A minibinder against ribosome recycling factor

The surface this binder covered was rich in positive charge. It took in a loop full of arginines, a hydrophobic patch where a helix met a strand, and an exposed phenylalanine and leucines near the end of the chain. It belonged to our target, a gammaproteobacterial sequence annotated as ribosome recycling factor. All the structures here were modeled, so please take every effect on binding as a prediction rather than a measurement.

The target sequence: MKGQSEDKHIIHLPSLIHRIGGDNVKKAKLIAKENGCELKRVRRSRNWQVSGEPCAQRKLSDSLNFSEPEAFQYLIRKIDERLVIINENSESREEQLKKLVFENPNITLAELMAMTNCSIAEARLARFTADLL

The starting binder, 84 residues long: SNLTISIMKTILKILYLKLKSEKEKWEKKESKYEDIVLEAETNPGDPENQKKIKYYFKKYEKVSEKLEMLEALMEAVVVAYDGL

Two binder helices lay across this surface. Helix 1 covered the patch around the target's Val25 and Trp48, helix 2 ran along its loop from Arg43 to Arg46, and both reached its Phe128. Each round put mutations into the current lead, the best design so far, and compared the result with it.

Round 1. L38D and V79I were predicted to bind far worse than the starting design. On helix 1, Leu38 had nestled against the target's Gly22, Val25, Lys26 and Trp48, while Val79 on helix 2 had touched its Arg124. The variant could not be placed reliably. A carboxylate in a hydrophobic patch seemed the likelier problem, though the two mutations were not separated.

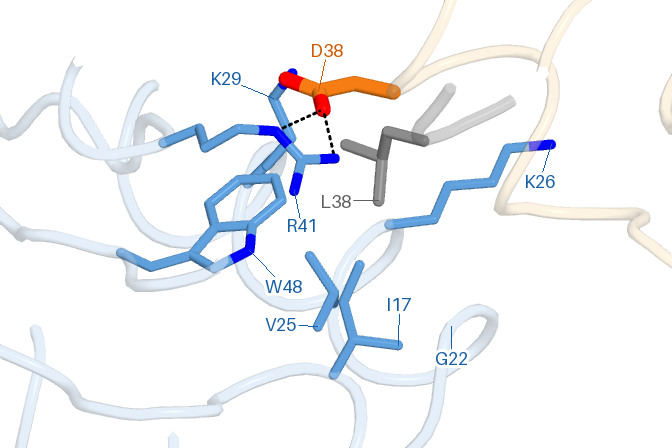
L38D, with the old side chain in gray, the new one in orange, and target residues including Val25, Lys26 and Trp48 in blue. In every panel, a dashed line is a polar contact in that particular model; the discussion ignores those that don't recur across predictions.

Round 2. With E27Q and E41W, both on helix 1, predicted affinity was lower. The binder's Glu27 had only grazed target Arg43, but its Glu41 had rested on target Ile17 and formed a salt bridge with target Arg41. No dependable model emerged, so losing that charge pair was only a plausible explanation.

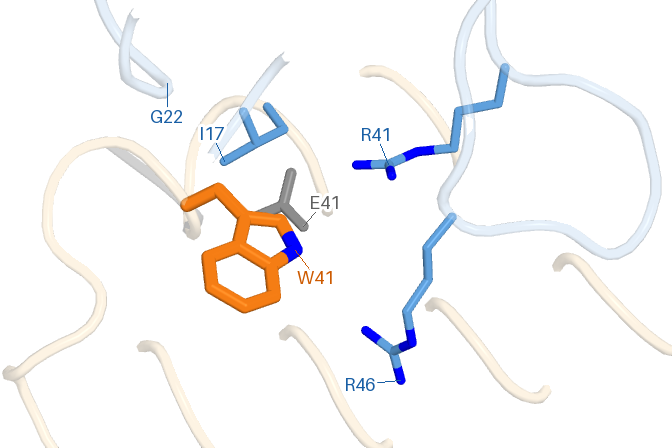
E41W, laid onto the earlier design's pose, near target Ile17 and Arg41.

Round 3. The combination of E34G, E41M, Y60F and V78S was predicted to be very damaging. Glu34 had paired with target Lys29, Tyr60 had hydrogen-bonded to the backbone of target Val42, and Val78 had leaned on target Arg124, Leu125 and Phe128. With the charge of Glu41 also gone and no credible complex to inspect, the blame could not be assigned.

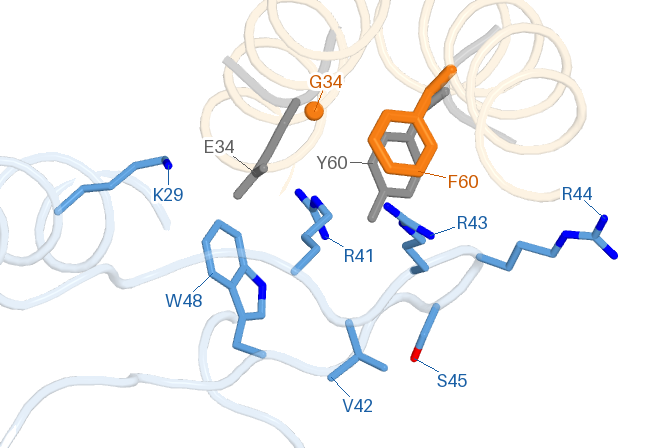
Y60F and E34G, laid onto the earlier pose, near target Lys29, Arg41 and Val42.

Round 4. Predicted binding was greatly reduced by Y16F and L38Y. Tyr16, on helix 1, had lain against target Phe128 and Leu132, and phenylalanine preserved its ring. Tyrosine at 38 may have been too bulky for the space beside target Trp48, although its position remained uncertain.

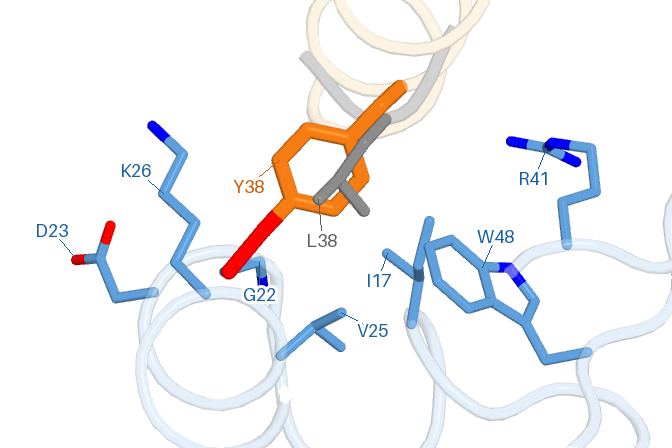
L38Y among target Gly22, Val25, Lys26 and Trp48.

Round 5. L38W with V78L gave a much lower predicted affinity. Both mutations enlarged a side chain already in contact with the target, one by its Val25 and the other by its Phe128. The modeling did not settle on an arrangement, but the result suggested that hydrophobicity was not enough without the appropriate size.

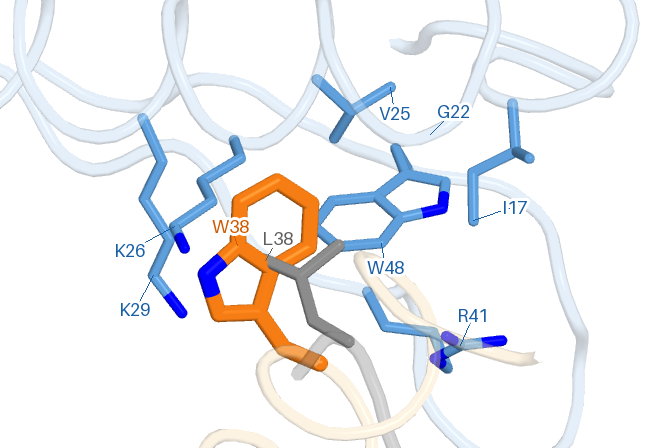
L38W beside target Val25, Lys26 and Trp48.

Round 6. Together, E41D, E65V, E68D and V79N were predicted to be harmful. The aspartates kept their charge but shortened side chains that had formed salt bridges with target Arg41 and Arg44. Glu65 had also touched that Arg44, and Val79 the target's Arg124. Reach may have mattered, but there was no trustworthy structure to confirm it.

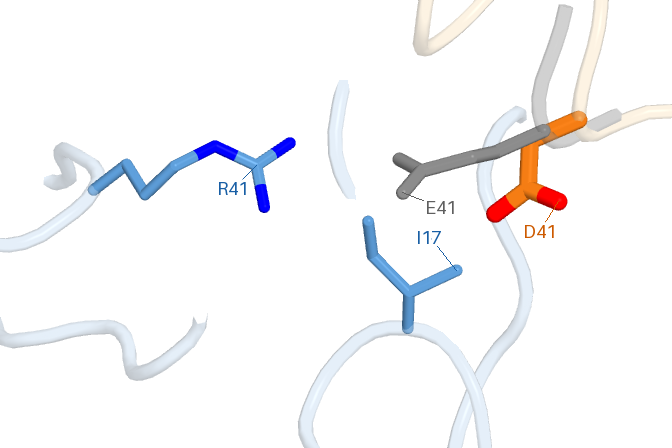
E41D with target Ile17 and Arg41.

Round 7. The variant carrying E34W and V37D was predicted to bind much worse. A large ring replaced the glutamate that had paired with target Lys29 and hydrogen-bonded to the backbone of target Arg41. Val37, also on helix 1, had merely brushed that arginine. The new contacts were unresolved, leaving crowding at 34 and an awkward charge at 37 as possibilities.

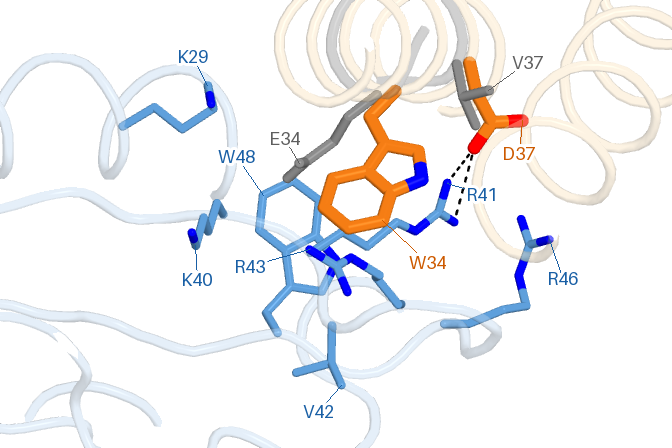
E34W and V37D near target Lys29, Arg41 and Trp48.

Round 8. For L38Y, E41L, E68Y and E75Q, predicted binding was sharply reduced. Tyrosine again replaced Leu38, and the acids that had paired with target Arg41 and Arg44 were removed. Glu75 had scarcely reached target Ala121. No convincing complex formed in the model, perhaps because both shape and charge had suffered.

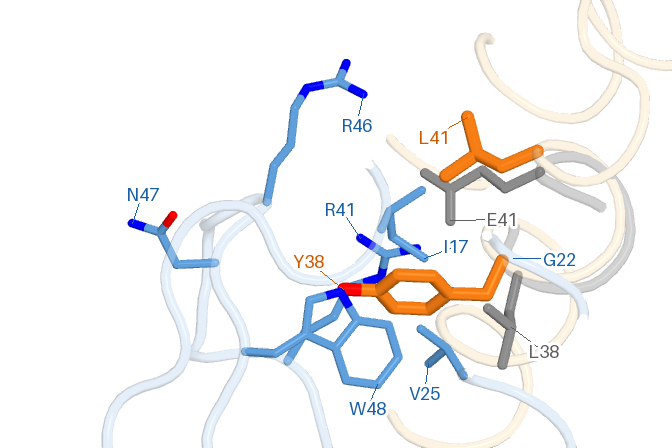
L38Y and E41L, laid onto the earlier pose, near target Ile17, Arg41 and Trp48.

Round 9. F57Y and V79D, on helix 2, were predicted to be damaging. Phe57 had rested against target Ser45 and Arg46, and Val79 against target Arg124. An added hydroxyl and an acid near an arginine both looked chemically reasonable. With the variant's placement in doubt, the contacts did not explain the loss.

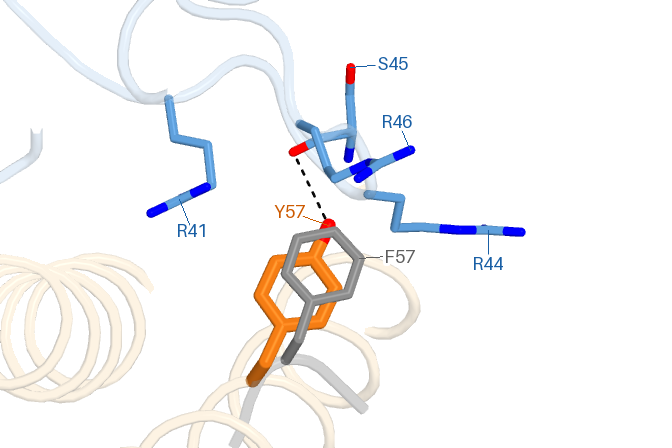
F57Y beside target Arg44, Ser45 and Arg46.

Round 10. Predicted affinity was far lower with F57L, E65F, Y81R and D82Y. The first two changed residues facing the target's loop. At the end of helix 2, Tyr81 had contacted target Phe128 and Asp131, and Asp82 had paired with target Arg124 and Arg127. Removing two acids and adding an arginine probably suited this basic surface poorly, though no reliable pose showed it. The starting design remained the current lead.

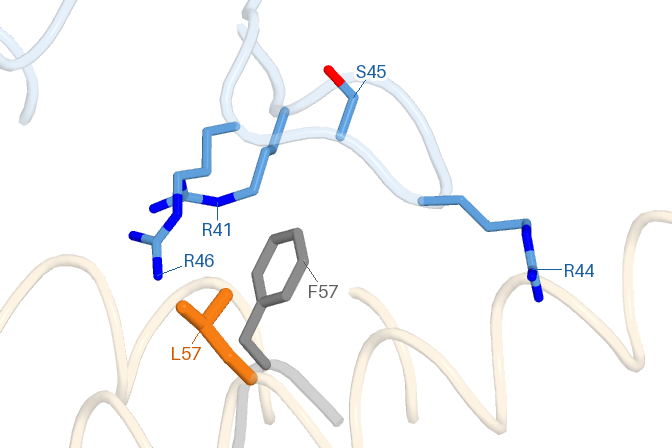
F57L near target Arg41, Ser45 and Arg46.

Round 11. With E61N and E65D, both on helix 2, predicted binding was improved. Glu65 had simply rested against target Arg44, whereas Asp65 formed a salt bridge with it, a possible source of the gain. Position 61 hardly touched that arginine before or after. Elsewhere, Tyr60 gained a hydrogen bond to the backbone of target Arg41, and Val79 drew away from target Arg124. This variant became the current lead.

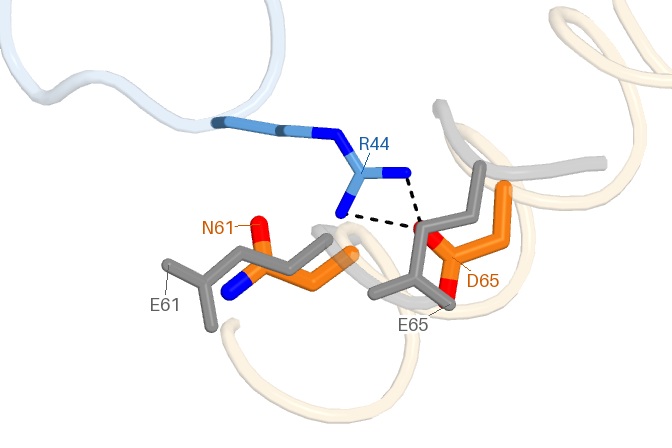
E65D and E61N with target Arg44.

Round 12. E34M, T42N, Y60F and S64K were predicted to be very harmful. They removed the acid that paired with target Lys29 and the hydroxyl of Tyr60, and altered the threonine lying on target Gly22, Asp23 and Lys26. Lysine also brought positive charge to where Ser64 had touched target Arg43. Any of these could have contributed, as the new interface was undetermined.

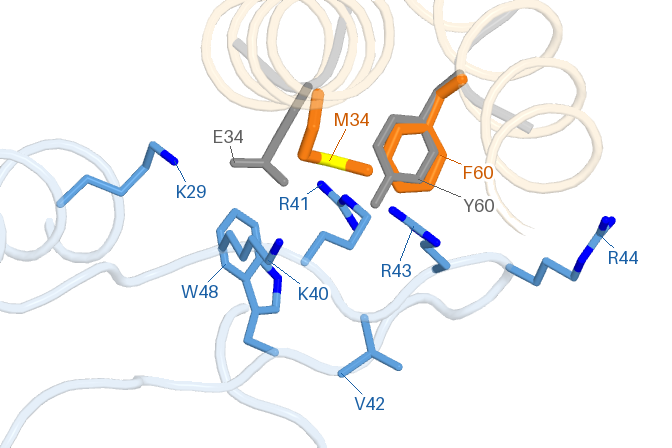
E34M and Y60F, laid onto the earlier pose, near target Lys29, Arg41 and Arg43.

Round 13. The pair E34S and V37I was predicted to be advantageous. Ser34 gave up the salt bridge to target Lys29 but hydrogen-bonded with target Arg41, and the binder's Asp35 took over the lysine. Ile37 pressed against that arginine, which valine had only skimmed, and Val79 regained target Arg124. Closer packing and the replacement charge pair may both have helped. The two mutations were carried forward.

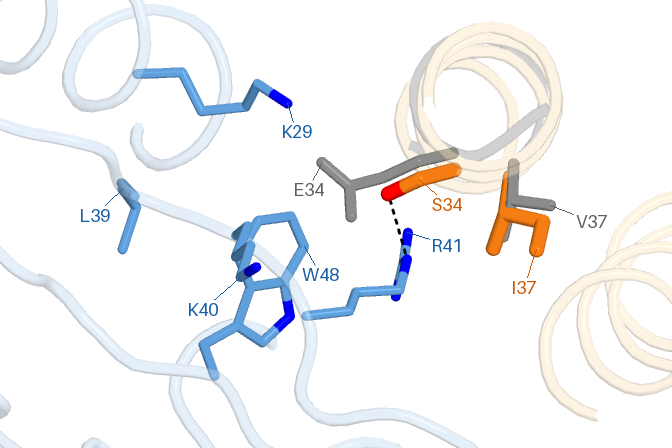
E34S and V37I beside target Lys29, Arg41 and Trp48.

Round 14. After Y16L, F57W, E71V and Y81N, predicted affinity was much lower. Trp57 still lay against the target's loop, but Val71 lost the salt bridge to target Arg43. Leu16 and Asn81 made no lasting contact where both tyrosines had met target Phe128, and the binder's Lys13 let go of target Asp131 and Leu132. That end of the interface appeared to have loosened.

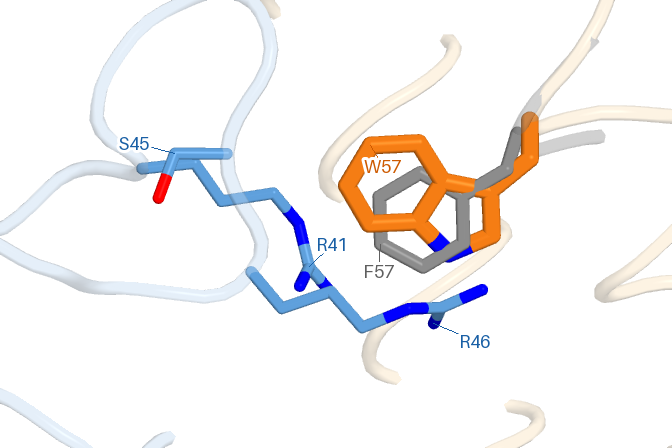
F57W with target Arg41, Ser45 and Arg46.

Round 15. The design with I37L, Y60S, D65E and Y81W was predicted to bind better. Trp81 lacked tyrosine's hydrogen bond to target Asp131 but covered the target's Arg127 as well as its Phe128 and Asp131. Lys13 gained a salt bridge to that aspartate, Leu38 reached target Ile17, and Phe57 met target Arg44. Leu37 kept contact with target Arg41, while Ser60 lost it and Ser34 lost its hydrogen bonds. Glu65 no longer paired with target Arg44. The gains apparently outweighed the losses, though no single mutation could be credited, and all four entered the current lead.

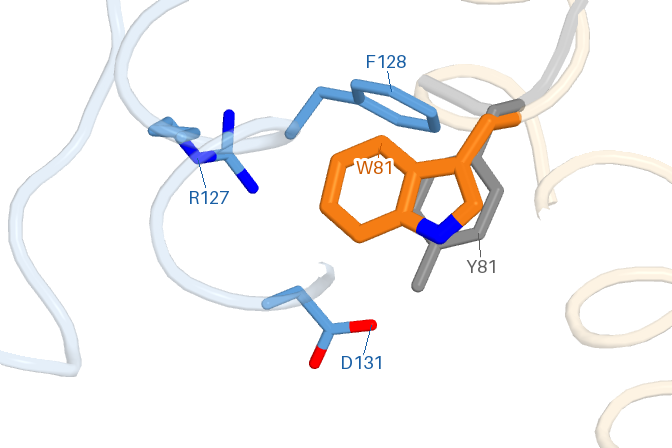
Y81W against target Arg127, Phe128 and Asp131.

Round 16. E41H and E71D were predicted to be severely damaging. The two glutamates had formed salt bridges with target Arg41 and Arg43, respectively. Histidine is mostly neutral and aspartate is shorter, so both pairings may have failed, although the model offered no firm picture.

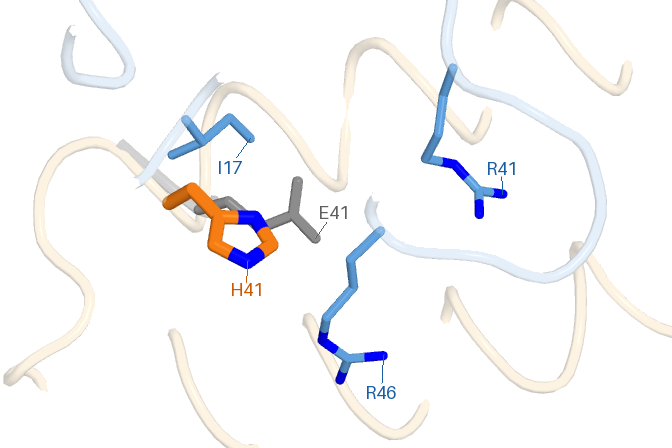
E41H near target Ile17, Arg41 and Arg46.

Round 17. With M74V and V78A on helix 2, predicted binding was reduced. Position 74 made no consistent target contact with either residue. Ala78 lost valine's contacts with target Arg124, Leu125 and Phe128, and Lys13 lost its bonds to target Asp131 and its contact with target Leu132. Alanine was probably too small, though an effect of M74V could not be excluded.

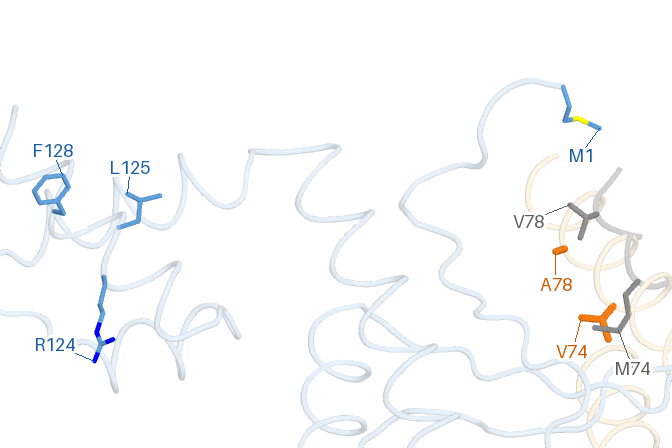
V78A and M74V near target Arg124, Leu125 and Phe128.

Round 18. The variant with E71F and E75L was predicted to bind worse. Leu75 settled onto target Ala121, which glutamate had barely reached. However, Phe71 found no steady partner in place of the salt bridge to target Arg43, and Asp82 stopped packing against target Arg124. A small hydrophobic contact seemed a poor exchange for a charge pair.

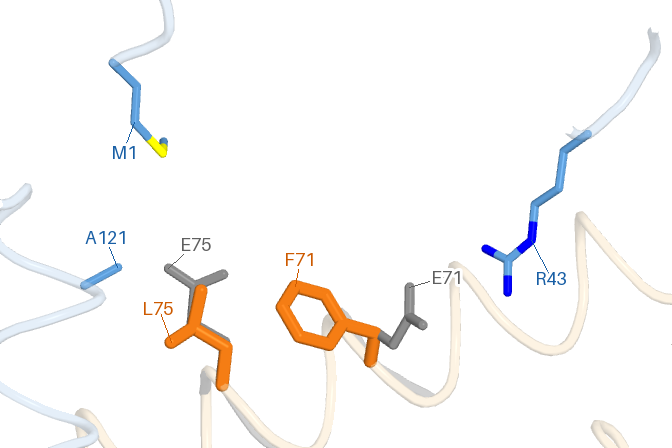
E71F and E75L with target Arg43 and Ala121.

The best design overall came from round 15 and was predicted to bind far better than the start, with a confidently modeled interface. It carried E34S, V37L, Y60S, E61N and Y81W, with position 65 back at glutamate.

Its sequence: SNLTISIMKTILKILYLKLKSEKEKWEKKESKYSDILLEAETNPGDPENQKKIKYYFKKSNKVSEKLEMLEALMEAVVVAWDGL

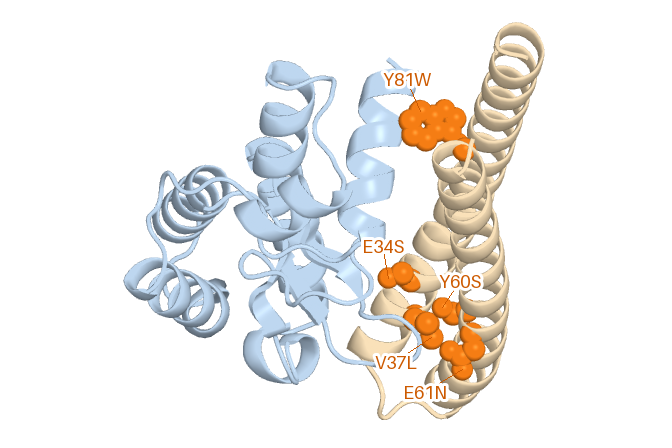
The whole final complex, with the target in pale blue, the binder in pale orange, and side chains that differ from the start as orange spheres.

So what did this target want? The predictions favored acids facing its basic residues. In the final model, the binder's Glu30 and Glu71 paired with target Arg43, Glu41 with target Arg41, and Glu68 with target Arg44. Asp35 and Glu39 met target Lys29 and Lys26, and Asp82 met target Arg124 and Arg127.

They also favored well-fitted hydrophobic side chains: leucine at binder position 38 beside target Trp48, leucine or isoleucine at 37, and phenylalanine at 57 along the loop. Around target Phe128, the preferred set was valine at 78 and aromatic rings at 16 and 81, with Lys13 reaching target Asp131. Binder positions 34, 60, 61 and 65 accepted some polar substitutions.

Because mutations always came in groups, the warnings were inferences. The predictions went against designs that put a charge or a large ring at 38, replaced Glu41 or Glu71, changed the size of Val78, or stripped the rings from 16 and 81.